Nanobody variants against a bacterial winged helix DNA-binding domain-containing protein

Target sequence: MGTGAVVSHPRHRLDARIHTPVRFSLMAALAATGEAEFKVLRETLEVSESLLSQHVRVLDEAGYVHVRKGYVGKRPRTWLSLTRAGTDAFEEHCEALRVISTTPVGALNEPASEPQGPVPASCDSA

Starting nanobody, numbered sequentially: EVQLVESGGGVVQPGRSLRLSCAASGFTISDYAMHWVRQAPGKGLEWIGNITPRGNTDYNPSLKSLVTISRDDSTNTLYLQMNSLRAEDTAIYYCARRVSGFFRDDYNNFAHLSWGKGTLVTVSS

Folding the sequences together gives this model.
Amino acid sequence: MGTGAVVSHPRHRLDARIHTPVRFSLMAALAATGEAEFKVLRETLEVSESLLSQHVRVLDEAGYVHVRKGYVGKRPRTWLSLTRAGTDAFEEHCEALRVISTTPVGALNEPASEPQGPVPASCDSA
Amino acid sequence: EVQLVESGGGVVQPGRSLRLSCAASGFTISDYAMHWVRQAPGKGLEWIGNITPRGNTDYNPSLKSLVTISRDDSTNTLYLQMNSLRAEDTAIYYCARRVSGFFRDDYNNFAHLSWGKGTLVTVSS
Repeated sequence: MGTGAVVSHPRHRLDARIHTPVRFSLMAALAATGEAEFKVLRETLEVSESLLSQHVRVLDEAGYVHVRKGYVGKRPRTWLSLTRAGTDAFEEHCEALRVISTTPVGALNEPASEPQGPVPASCDSA
Repeated sequence: EVQLVESGGGVVQPGRSLRLSCAASGFTISDYAMHWVRQAPGKGLEWIGNITPRGNTDYNPSLKSLVTISRDDSTNTLYLQMNSLRAEDTAIYYCARRVSGFFRDDYNNFAHLSWGKGTLVTVSS
């Protein structure tokens, strides 16, 4: 019997470092691709360089991204990838989203009297 | 305003265990990757390990079996548990907060940390 265990709402498992449109999209892109150049991420995510840099700083400070610097010719280039901790955090965040998005609203109050719309897509539905 | 204050150091006999604390203020410790680093007399800085916002830990492979990093979010405190201490573990121990060096030319793991004051651990028989 699990005495002392506190069951909390799954939203408390969401990660504030991940849960913005740009940062979620950035981590999703890195999870899918492995390693990507900063320039390609900026273009793919359709954000300014300064906005992307701000978001990368947040993830870097959380320990979620690895930064590799180098050159192509004389031009400095920057590549990003997820750390193991970033990968684990993203997966946990996606699982929390999945649980939240699949829990029926009002199940104890009005479970059968109103039609519910489709369950919102989660990062697992891709 | 950002402050990191280590405590729990002192003189300890070989083979014993010791728990260090790091009280953080001016920021929420669980929003950042937090690190432990040490510097033995006459030696360079040695990374011990880190803990991320979700509680995932990673350790220097040479120390992994001897150390455990943990965090108490309710007291905003980072911990380092050290076991089976040896004379070579004598060092100043620092906690540190990750600071992004993403665009910096002087790429260096230790340049990307904001440091506490340190606490001395002496392992002596």

All structures and binding effects here are computed predictions, not experimental measurements.

What does Y32T/S100K do to the starting nanobody, our first template? Y32 in CDR1 rests against target E61, while S100 in CDR3 nestles against R57, D60 and E61 on a target helix, hydrogen bonding to both acidic residues.

Prediction: The pair is expected to reduce affinity sharply, and no reliable binding pose emerges. Lysine may be too long for the serine's niche despite its complementary charge, though either mutation could be responsible.

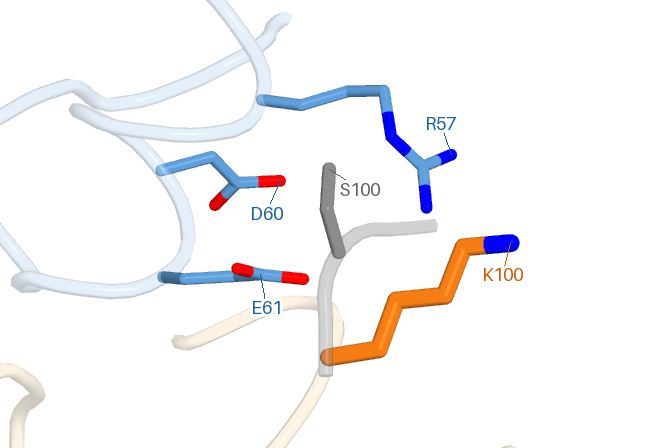
S100K overlaid on the template's pose near target R57, D60 and E61, with the old side chain gray, the new orange and target residues blue. Here and below, any dashes link polar atoms that lie close in one sampled model; the description keeps to bonds found in a majority of the models.

How does R98F/G101S fare in CDR3? R98 lies against target D60 and E61, forming a salt bridge with D60, which G101 only grazes.

Prediction: This design is expected to be a much weaker binder, and its placement is uncertain. Phenylalanine cannot replace arginine's charge, a plausible cause that this double mutation does not isolate.

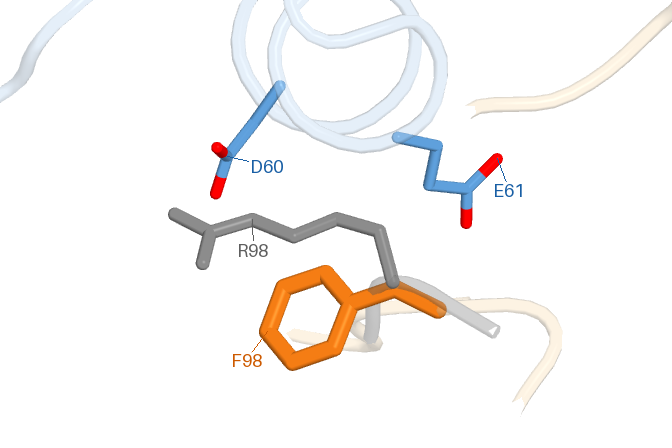
R98F beside target D60 and E61.

What happens with R54K in CDR2? The arginine hydrogen bonds to the backbone of target R13, near that residue's own positive charge, touches A89 and forms a salt bridge with E92.

Prediction: The mutation is predicted to destabilize the complex, leaving no dependable pose. Lysine keeps the charge, so arginine's reach and branched hydrogen-bonding group probably matter too.

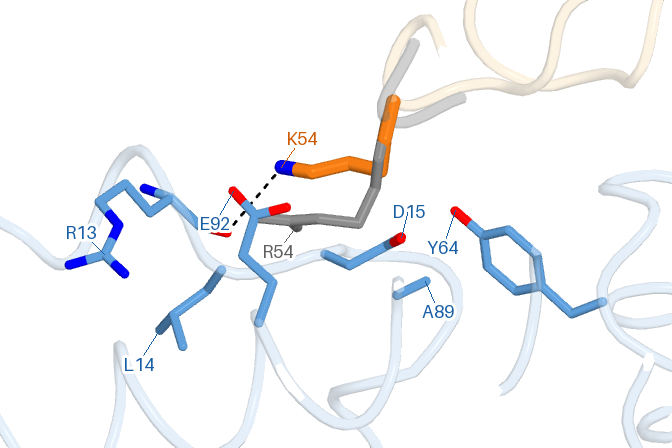
R54K among target R13, L14, D15, Y64, A89 and E92.

What about Y32L/R98S? Both original residues touch target E61, and R98 also pairs with D60.

Prediction: Affinity is expected to fall steeply, with no clear binding mode. Losing the salt bridge is again a likely cause, although removing the aromatic ring may contribute.

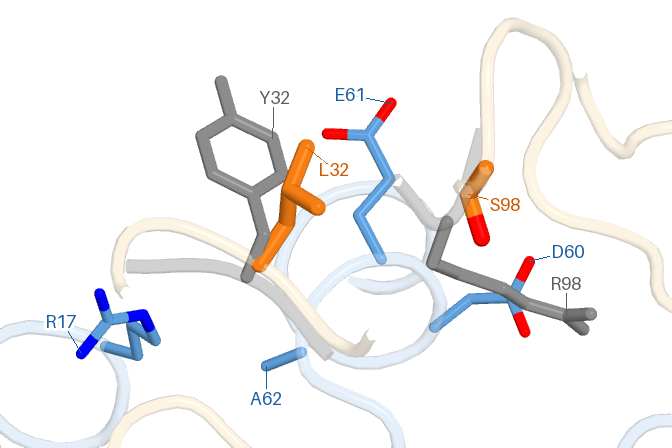
Y32L/R98S near target R17, D60, E61 and A62.

How does the complex respond to S100G/F103L? S100 hydrogen bonds to target D60 and E61, whereas F103, also in CDR3, merely brushes K69.

Prediction: The pair is predicted to destabilize it greatly, and the pose is unresolved. Glycine removes the hydroxyl that engages D60 and may loosen the loop, but F103L could share the blame.

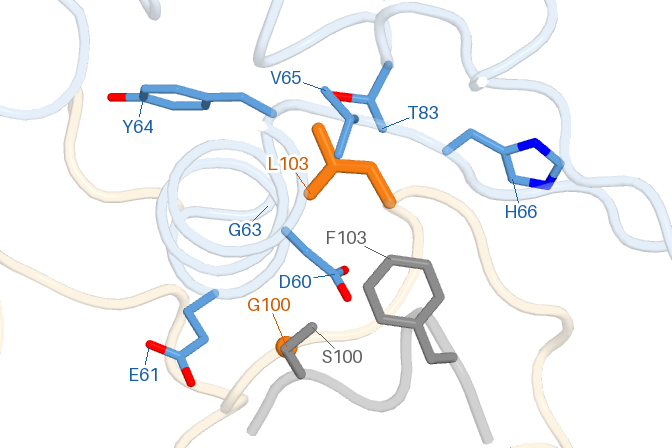
S100G/F103L overlaid on the template's pose, with target D60, E61, G63, Y64, V65, H66 and T83.

What follows from R104G, where the CDR3 arginine hardly reaches target K69?

Prediction: Affinity is expected to stay about the same, and the template is unchanged. The backbones of G104 and G101 gain hydrogen bonds to target K69 and D60, respectively. The arginine side chain appears dispensable.

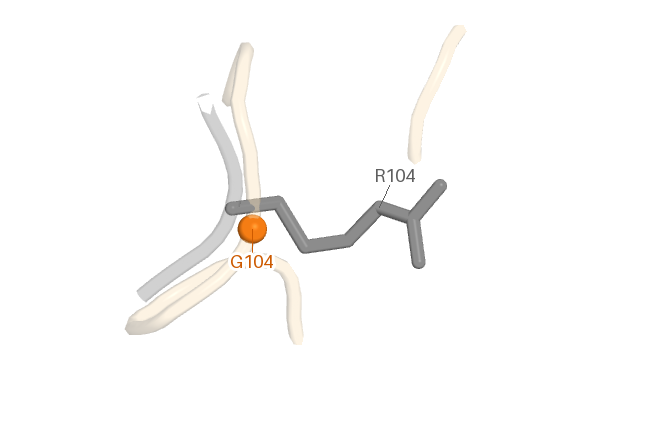
R104G, with no target residue close enough to draw.

What does A33L do in CDR1? The alanine shares a backbone-to-backbone hydrogen bond with target E61.

Prediction: The mutation is expected to enhance affinity, and this design becomes the template. L33 keeps that bond and reaches target G63, while binder S30 gains a backbone hydrogen bond to R17. Leucine probably fills space beside the glycine, which has no side chain to obstruct it.

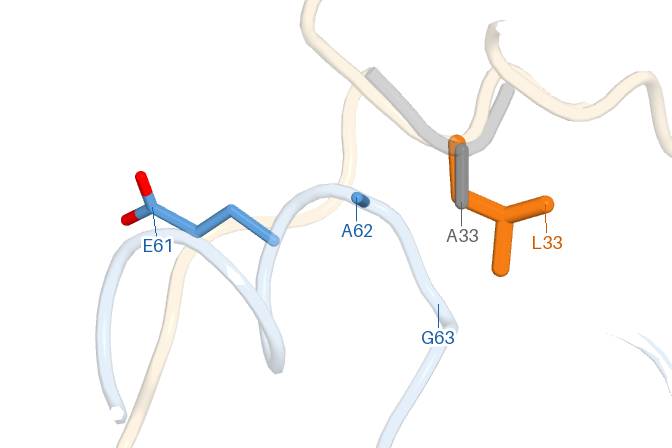
A33L beside target E61, A62 and G63.

How does F102L compare with this template? The CDR3 phenylalanine contacts target F38, S53, V56, V67 and T78, with a backbone hydrogen bond to K69.

Prediction: The design is expected to be a stronger binder, so F102L joins A33L in the template. Leucine retains F38, S53, V56 and the K69 bond but loses V67 and T78. The contacts alone do not explain the gain; leucine may fit this largely nonpolar patch with less strain.

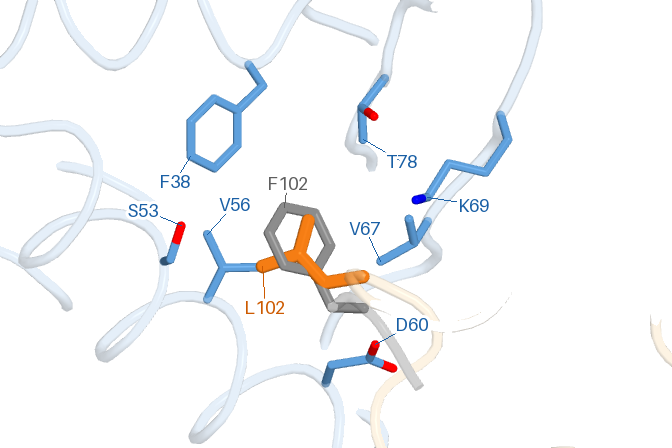
F102L among target F38, S53, V56, D60, V67, K69 and T78.

Where does Y32A/R54H lead? Y32 leans on target E61. In this template, R54 forms salt bridges with target D15 and E92, touches A89 and bonds to the R13 backbone.

Prediction: A large loss of affinity is expected. A32 only skims E61 and A62, and H54 keeps just a contact with E92. Binder R97 gains a salt bridge to E61, but S100 loses its hold there. The smaller side chains probably give up more than that bridge restores.

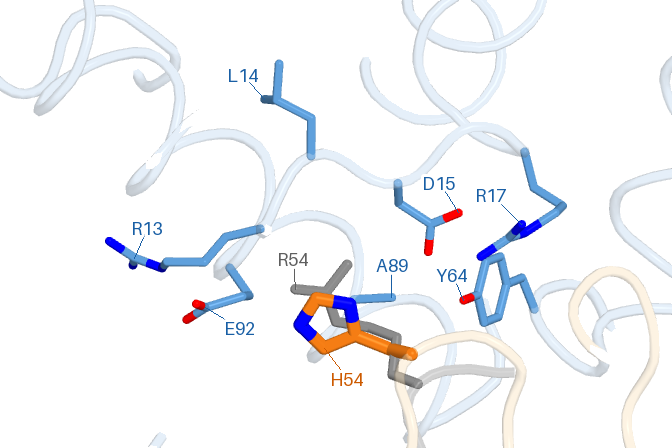
R54H among target R13, L14, D15, R17, Y64, A89 and E92.

What is the effect of D31T? This CDR1 aspartate forms a salt bridge with R17 in a target loop.

Prediction: The design is expected to be a weaker binder. T31 makes only glancing contact with R17, E61 and A62, and binder S100 loses its backbone bond to E61. Neutral threonine presumably cannot replace the attraction to R17.

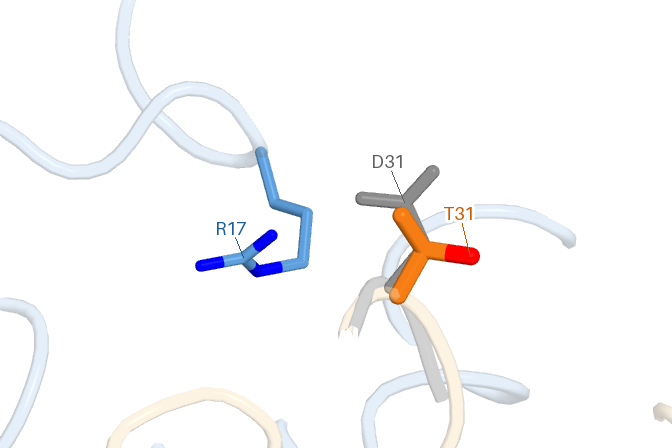
D31T beside target R17.

What does G101S/R104S do in CDR3? G101 has a backbone hydrogen bond to target D60, and R104 has no consistent partner.

Prediction: The pair is predicted to stabilize the complex, and both mutations enter the template. S101 keeps the backbone bond, adding a side-chain hydrogen bond to D60 and a backbone bond to K69. S104 also bonds to K69 through its backbone. These links may steady the loop, though neither serine can be credited alone.

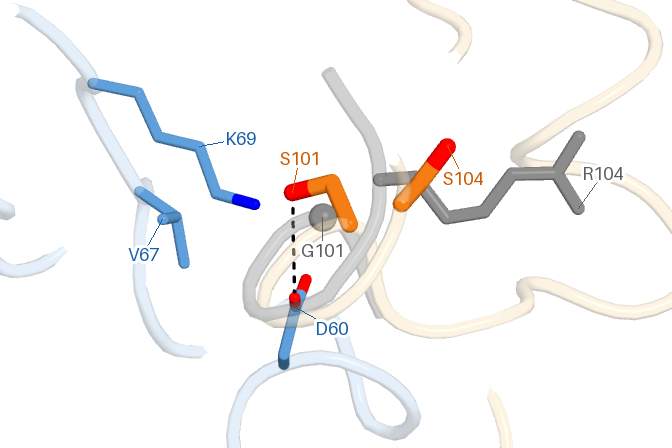
G101S/R104S near target D60, V67 and K69.

How does Y32F/R98P fare? Y32 still lies against target E61, and R98 still pairs with D60.

Prediction: This is expected to be a far weaker binder, without a trustworthy pose. Proline removes the charge and constrains the backbone, probably a greater disruption than losing tyrosine's hydroxyl.

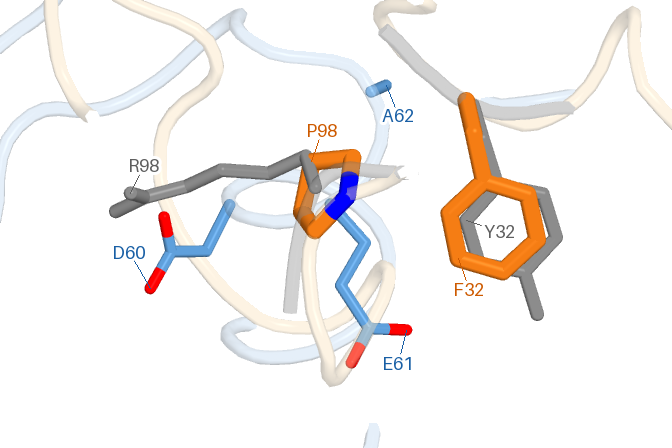
Y32F/R98P overlaid on the template's pose near target D60, E61 and A62.

What comes of R54V, at the arginine linking target D15, E92 and the R13 backbone?

Prediction: It is predicted to destabilize the complex severely, leaving the nanobody's position uncertain. Short, nonpolar valine presumably cannot maintain those polar links.

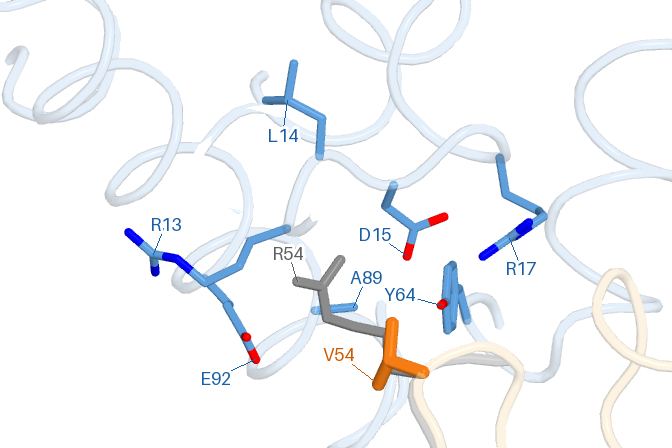
R54V overlaid on the template's pose near target R13, L14, D15, R17, Y64, A89 and E92.

What does R98G do alone, replacing the arginine against target D60 and E61?

Prediction: It is expected to reduce affinity greatly, and no convincing pose remains. Like every earlier design lacking R98, this suggests that its salt bridge and packing anchor CDR3.

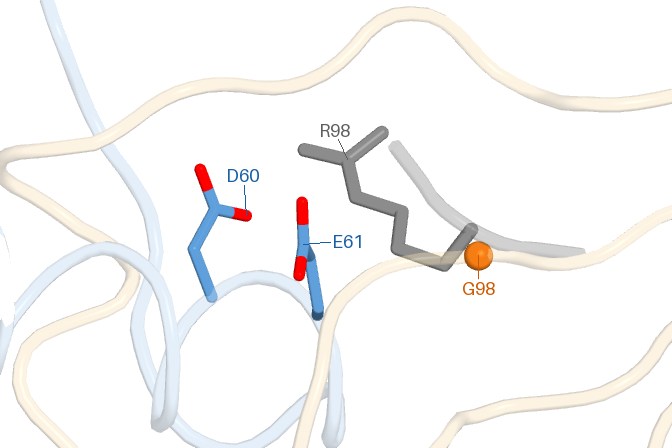
R98G overlaid on the template's pose beside target D60 and E61.

And S100G alone? The serine sits against target R57 and hydrogen bonds to D60 and E61.

Prediction: A much weaker binder is expected, with no settled placement. Since designs with either lysine or glycine here fare poorly, the site probably favors a small hydrogen-bonding side chain.

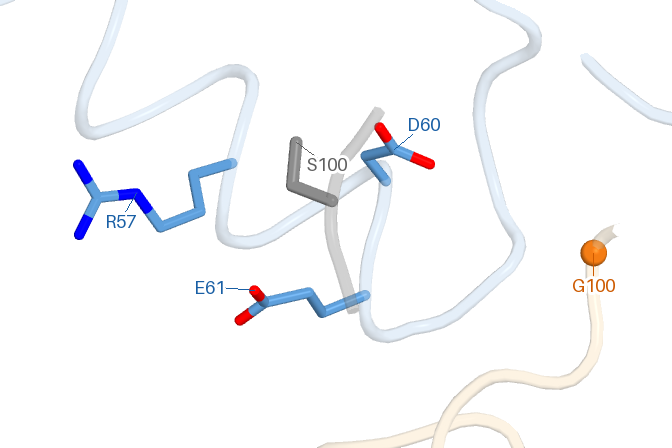
S100G overlaid on the template's pose near target R57, D60 and E61.

The best design carries A33L/G101S/F102L/R104S. Its interface is modelled with confidence, and it is expected to be a far stronger binder than the start.

Final sequence: EVQLVESGGGVVQPGRSLRLSCAASGFTISDYLMHWVRQAPGKGLEWIGNITPRGNTDYNPSLKSLVTISRDDSTNTLYLQMNSLRAEDTAIYYCARRVSSLFSDDYNNFAHLSWGKGTLVTVSS

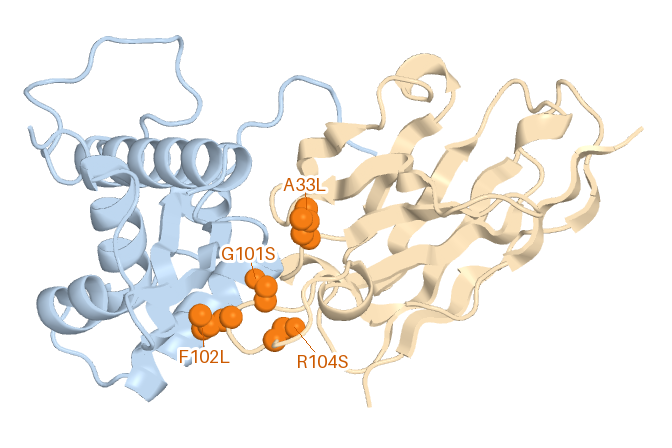
The final complex, with the target pale blue, the binder pale orange and side chains that differ from the start as orange spheres.

The predictions favor a binder that surrounds target D60 and E61 with arginine at 98 and serine at 100. They also favor arginine at 54 for target D15 and E92, and an acidic residue at 31 for target R17. Leucine suits position 33 beside target G63 and position 102 against F38 and V56, while serines at 101 and 104 together add hydrogen bonds to D60 and K69.

The predictions argue against replacing R54, even with lysine, removing the charge at 31 or 98, or changing the size of S100. Keeping Y32 against target E61 is prudent, although it is only ever mutated alongside another important residue.